The target was an ABM domain-containing protein from Cryptococcaceae.

Target sequence: MGFITLITLWAKEGQRENLIRSINEIKKEVEEKEPGTKKYHLGASQDDPNELWVWEEYESDEALAIHAKNEAVQVWKTKWDEQLARPMRKQVLSIV

Starting minibinder sequence: SLGLSVEELAEKFAEEFAAQQGVPPPNDEVLEVAREVFEGLDIEDEESLKRAYEELIERLKELPEDTSNRKFLLALIAVTPDDFVRIIRKIAQ

Co-folded model of the target and the binder:
């Protein structure tokens, strides 16, 4: 069953552009390699320039598992301590 | 400490993992599954740890669906068996 994960990210001082690049590398690999990841959109809060949001739509739990193994995702995990001011927040949404 | 029981390890893993992944703390149903899956776990055996990861996912899929159970399950699916092994061993230290 398809679902949405909505991720909030908070960049450390000076790391916003690095975080954006990391997410865009993930998005590129999603578009090239992950037909089960139906949407992958990065947005920036207009109220807080260091607050970013990612809209991720998966066709199934298996599609999420495939995404987790994406090389760009694995690389980005090594940069979390450098880029993120606090742990991300994840919300799960139903498609209505 | 050196005295962490398997039950304590399971609970500590579930709580720290949820915090790291930005999802709600594990509820009692998730904690009970984790305790059951970790029973007989051999921390020194990487294959034992990977089997526990897979069993935890399968057991969590069987729980009554609510948003907390679902969020924890999806967070777990979103990591790899190697990540699970690293996390467990760090907590057990």

All structures and binding effects described here were computed, and none were measured.

V79A, in a binder loop, was predicted to have a neutral influence on binding. The valine only grazed target A68 and K77, and alanine still grazed K77, so there was probably little to lose. Elsewhere, binder Q20 reached target W80 and binder A78 gained a backbone hydrogen bond to target K77, while binder I77 left target D61. The starting design remained the template, the best design so far.

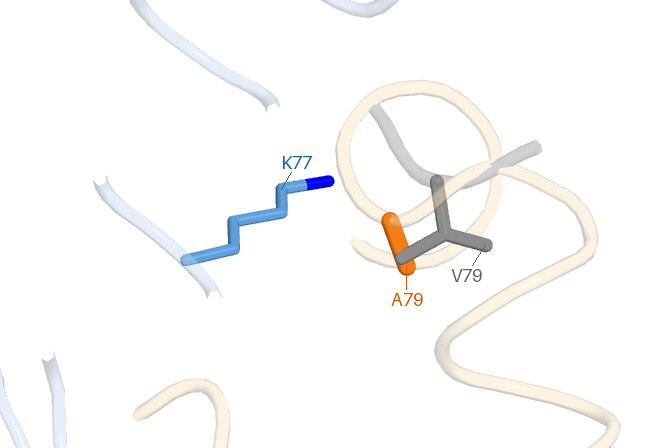
V79A beside target K77, with the old side chain in gray, the new one in orange and target residues in blue. Throughout, dashed lines are the polar contacts of just the one model drawn; the description keeps to bonds found in a majority of the models.

The binder was changed by L74Y in helix 4, and the predicted result was impaired binding. Leucine had nestled against target F3, L64 and V92, whereas the tyrosine candidate could not be placed reliably. A large ring with a polar tip may not fit that hydrophobic patch.

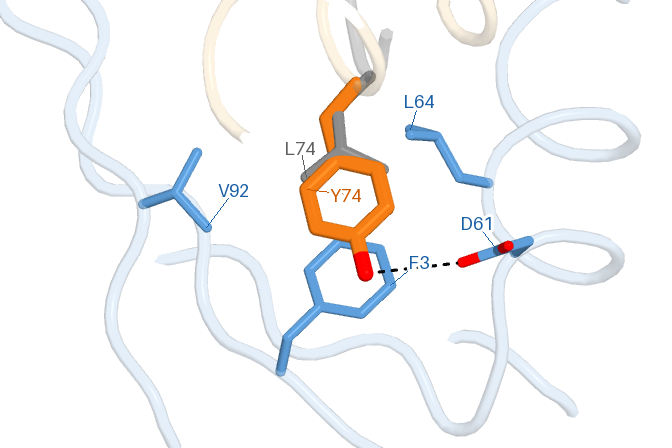
L74Y with target F3, D61, L64 and V92.

Against the template, N69D tied on predicted affinity. Neither residue at this helix 4 position kept a steady contact with the target, which may explain why the added charge mattered little. Binder Q20 again picked up target W80, but the template stayed as it was.

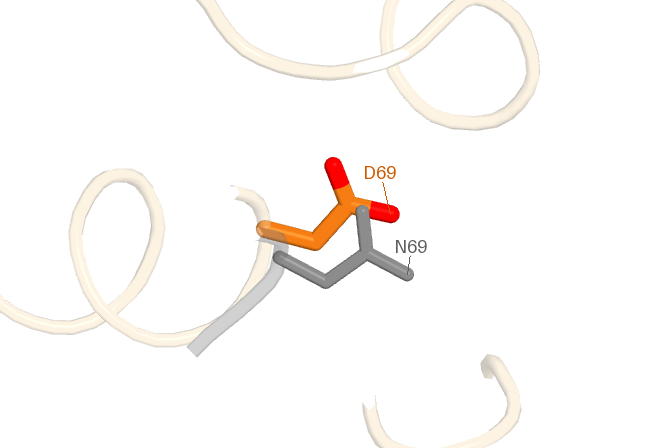
N69D, with no target residue near enough to show.

With A78D, also in helix 4, the binder's modelled hold was essentially unchanged. Aspartate kept alanine's packing against target L64 and added a salt bridge to target K90. The cost of stripping water from the charge may have cancelled that gain, and the replacement was not kept.

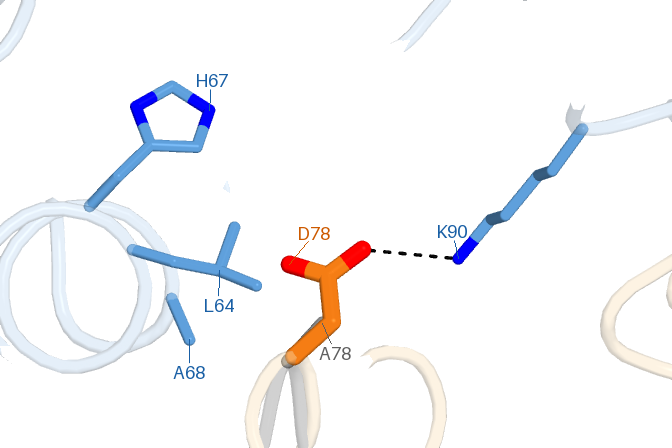
A78D with target L64, H67, A68 and K90.

The I77W candidate was predicted to engage the target less strongly than the template did. Isoleucine in helix 4 had rested against D61, L64 and A65 on a target helix. Tryptophan left no dependable binding pose, possibly because it was too bulky to sit between the helices.

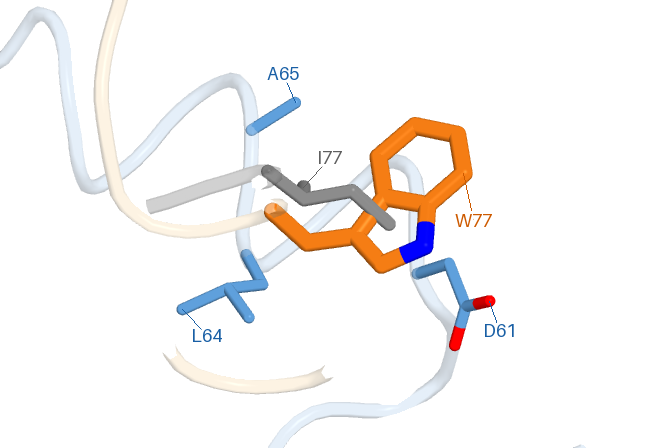
I77W laid onto the earlier design's pose, with target D61, L64 and A65.

R70T+T80E was predicted to disfavor binding. In the template, R70 in helix 4 formed a salt bridge with target D61, and loop residue T80 lightly brushed target A68, K69, Q74 and K77. The candidate's placement was uncertain. Losing the bridge was a plausible cause, but the two replacements could not be judged separately.

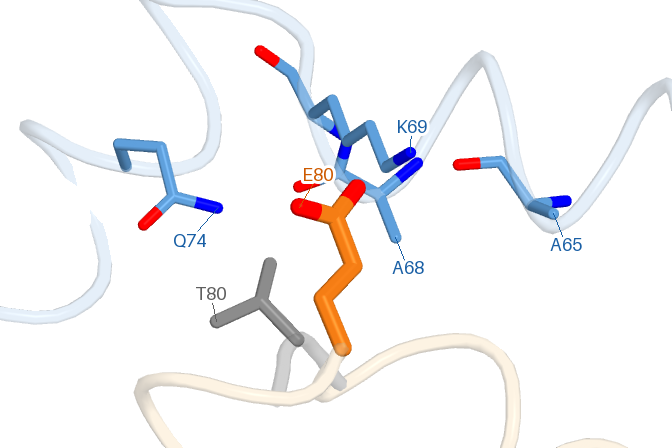
T80E laid onto the earlier design's pose, with target A65, A68, K69 and Q74.

The binder was changed by K71Q+I77L, both in helix 4, and enhanced binding was predicted. Glutamine packed against target V92 as lysine had, but without a charge. Leucine kept target D61 and L64 while giving up A65. These contacts did not reveal which replacement helped, and both went into the new template.

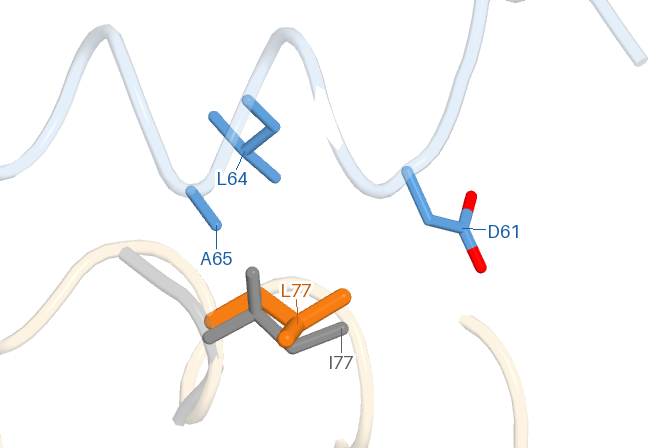
I77L with target D61, L64 and A65.

V23I, in the loop after binder helix 1, beat the template on predicted affinity and was carried forward. Valine had packed against K90 on a target strand, yet isoleucine only skimmed it, so the contacts did not explain the gain. Isoleucine may have supported the loop better while preserving valine's branching near the backbone.

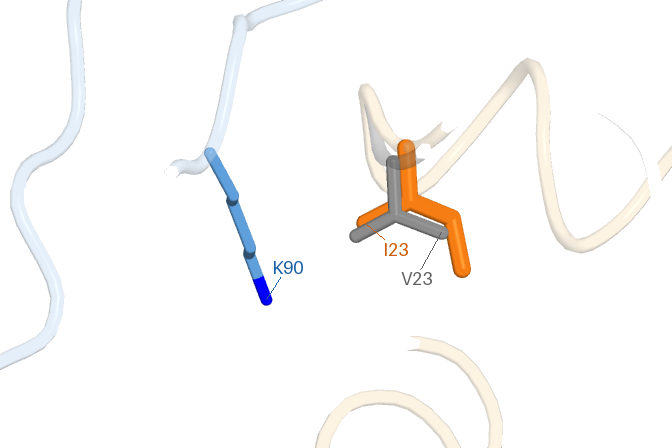
V23I beside target K90.

With Q71R, the binder's computed hold was weaker. Both side chains lay against target V92, so no lost contact accounted for it. Arginine restored a positive charge near target K90, and repulsion was one possible reason.

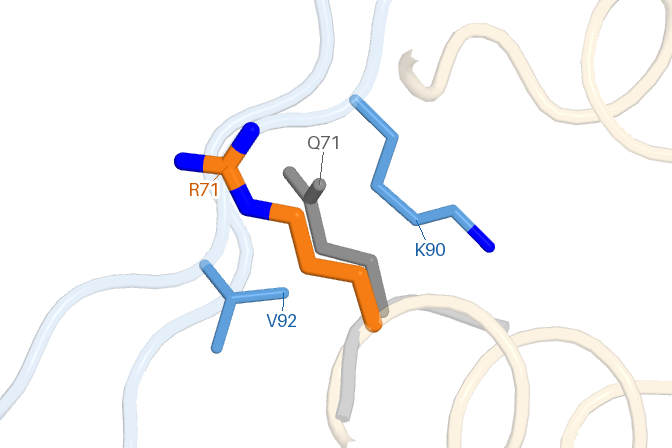
Q71R with target K90 and V92.

The L74I candidate was expected to engage the target about as strongly as the template. Isoleucine covered the same target F3, L64 and V92, and binder I23 settled against target K90. The patch apparently tolerated a different shape of similar size and hydrophobicity. The template kept its leucine.

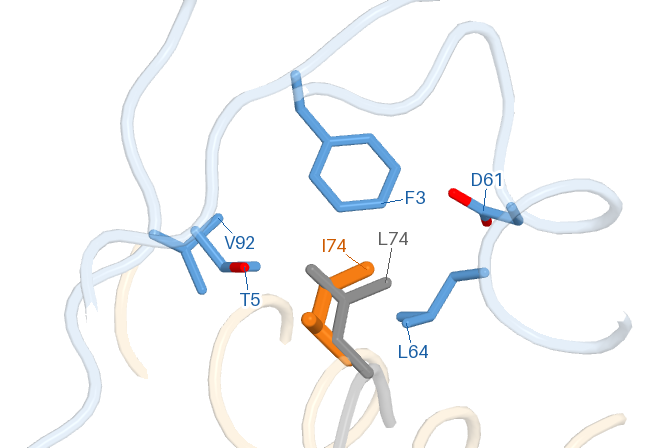
L74I with target F3, T5, D61, L64 and V92.

I23L was predicted to disfavor binding strongly. Isoleucine had made only slight contact with target K90, yet with leucine no trustworthy pose emerged. Valine and isoleucine both branch at the β-carbon and leucine does not, which suggested that this binder loop depended on side-chain shape.

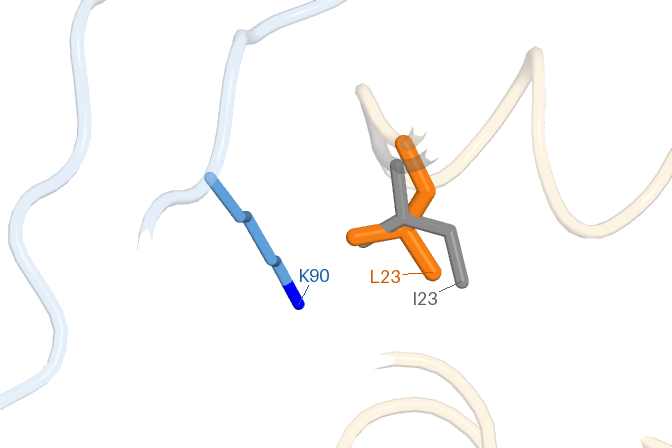
I23L beside target K90.

G22D, in the same loop, was predicted to impair binding. Glycine had made a backbone-to-backbone hydrogen bond with target K90, whereas aspartate had no steady contact, and binder Q21 lost its own hydrogen bond to K90. A new salt bridge from binder K61 to target E62 did not compensate. The loop probably needed a backbone conformation that glycine adopts most easily.

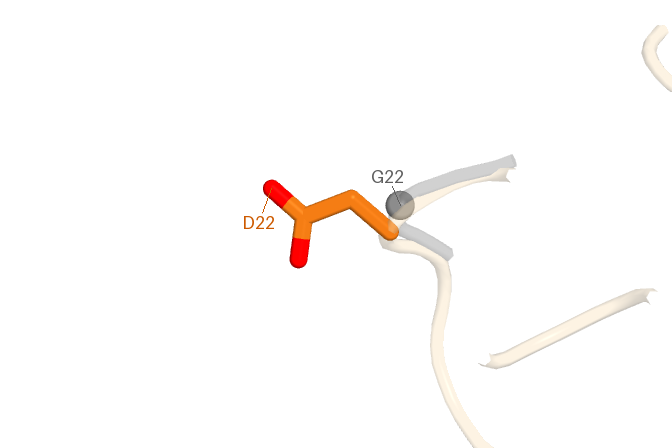
G22D with the old binder laid onto the new pose and no target residue near enough to show.

Against the template, L73K in helix 4 lost on predicted affinity. Leucine had only grazed target D61, while lysine formed a salt bridge with it and binder L74 also gained contact there. The added contacts did not explain the loss. Perhaps D61 was already served by binder R70, or leucine helped stabilize the binder.

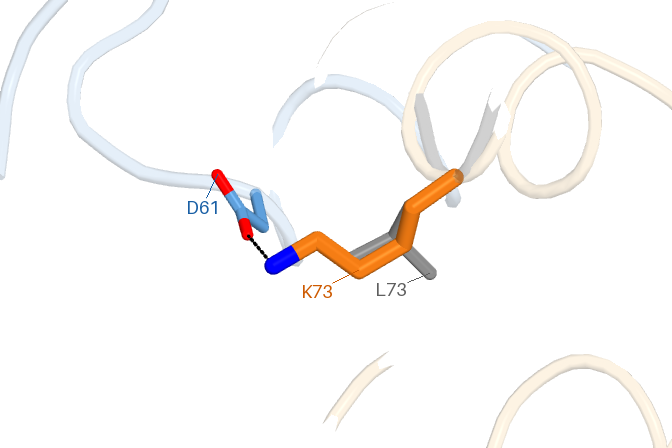
L73K beside target D61.

With L74A, the binder's modelled grip was weaker. Where leucine had packed against target F3, L64 and V92, alanine lost F3 and scarcely reached the other two. A methyl group was probably too small to cover the patch, even though binder I23 gained packing against target K90.

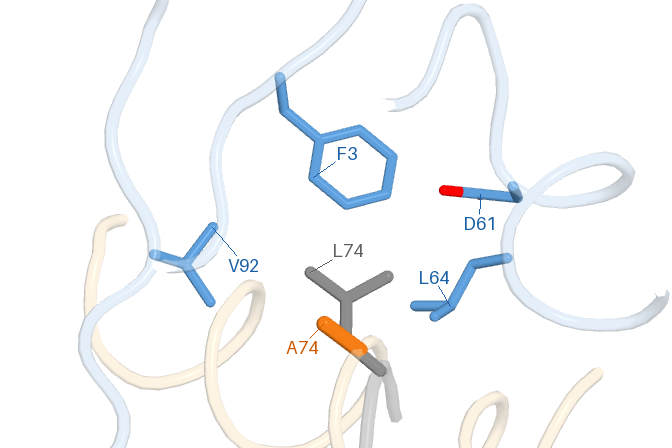
L74A with target F3, D61, L64 and V92.

The I87F candidate was predicted to engage the target far more strongly, and it became the template. Neither residue at this helix 5 position made steady contact with the target, so the interface offered no direct explanation. Phenylalanine may have improved the binder's internal packing and steadied its binding face.

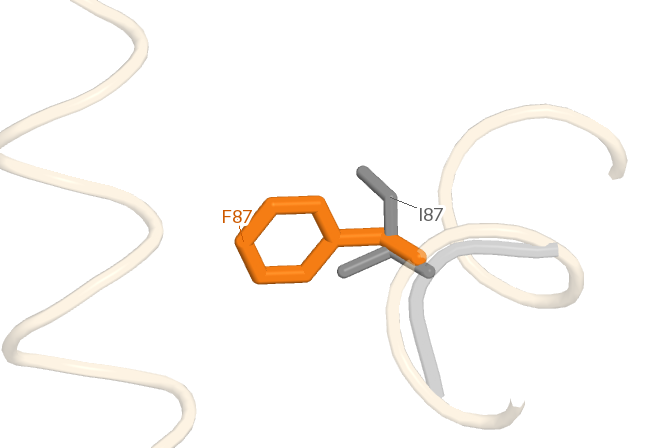
I87F, with no target residue near enough to show.

L74K was predicted to disfavor binding heavily. Lysine still lay against target F3, L64 and V92 and added a salt bridge to target D61, but binder R70 lost its bridge to that residue. The candidate thus traded one ion pair for another, probably at the price of burying a charge in a hydrophobic patch.

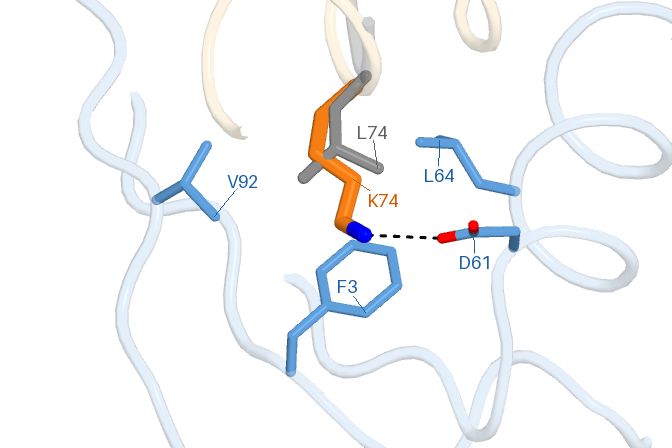
L74K with target F3, D61, L64 and V92.

The binder was changed by Q21D+Q71F, and a large impairment was predicted. In helix 1, aspartate turned glutamine's hydrogen bond with target K90 into a salt bridge. Phenylalanine extended its position's contact from target V92 to K90 and Q91 as well, while packing against target D61 shifted from binder L77 to L74. The contacts did not explain the loss, and neither replacement could be blamed alone.

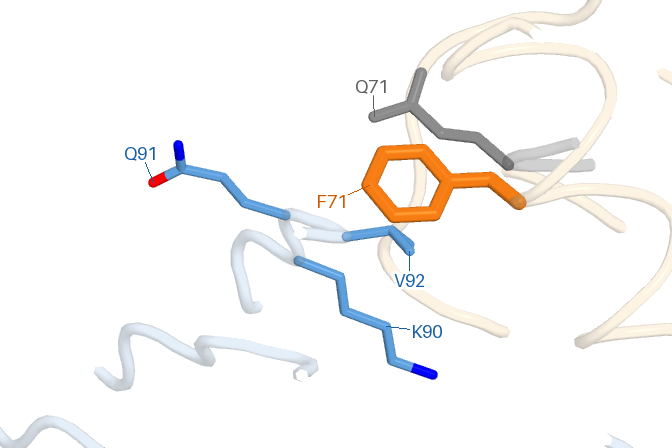
Q71F with target K90, Q91 and V92.

Against the template, T67S+L74V won on predicted affinity, and both helix 4 replacements were kept. Neither threonine nor serine touched the target steadily. Valine retained target F3 and V92 but released L64, and binder D83 gained a hydrogen bond to target Q74. Valine seemed large enough for the patch, although its share of the gain was unknown.

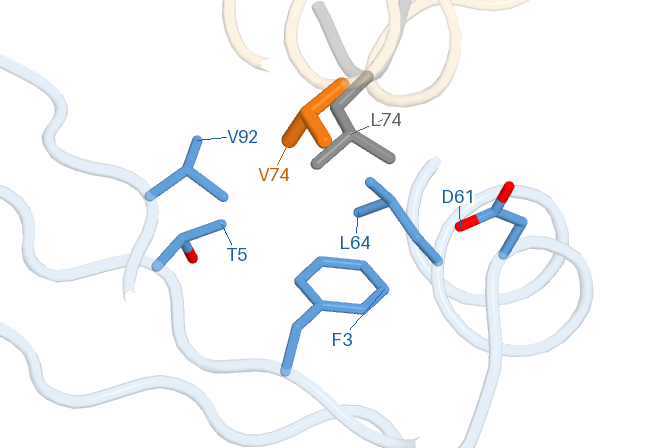
L74V with target F3, T5, D61, L64 and V92.

That candidate was the best overall, carrying V23I+T67S+K71Q+L74V+I77L+I87F. It had a confidently modelled interface and far better predicted binding than the starting design.

Final sequence: SLGLSVEELAEKFAEEFAAQQGIPPPNDEVLEVAREVFEGLDIEDEESLKRAYEELIERLKELPEDSSNRQFLVALLAVTPDDFVRFIRKIAQ

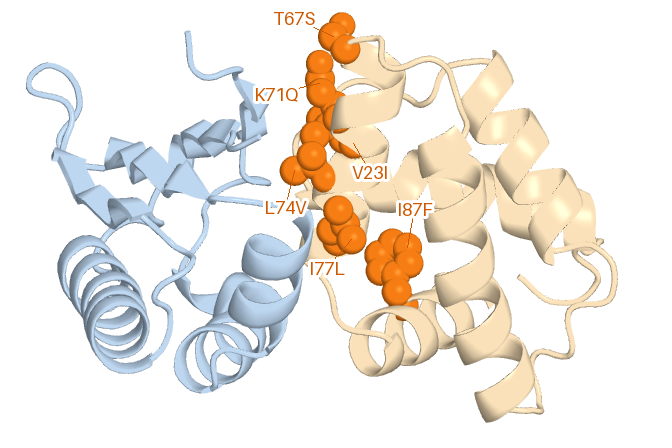
The final complex, with the target in pale blue, the binder in pale orange and side chains that differ from the start as orange spheres.

For this target, the predictions favored a binder whose helix 4 presented moderately sized aliphatic side chains: leucine, isoleucine or valine at 74 against target F3 and V92, and leucine or isoleucine at 77 against target D61 and L64. Beside them, the best design paired R70 with target D61 and placed neutral Q71 against target V92. Target K90 was held by binder Q21, the backbone of G22 and a β-branched residue at 23, preferably isoleucine. Binder Q20 packed against target W80, A78 made a backbone hydrogen bond to target K77, T80 rested on target A68 and K69, and D83 bonded to target Q74 and K77. Without steady target contact, phenylalanine at binder position 87 was strongly favored.

The predictions argued against tyrosine, alanine or lysine at binder position 74, tryptophan at 77, arginine at 71, lysine at 73, leucine at 23 and aspartate at 22. No candidate that added a salt bridge improved predicted binding, so side-chain fit appeared to be a better guide than extra charge pairs.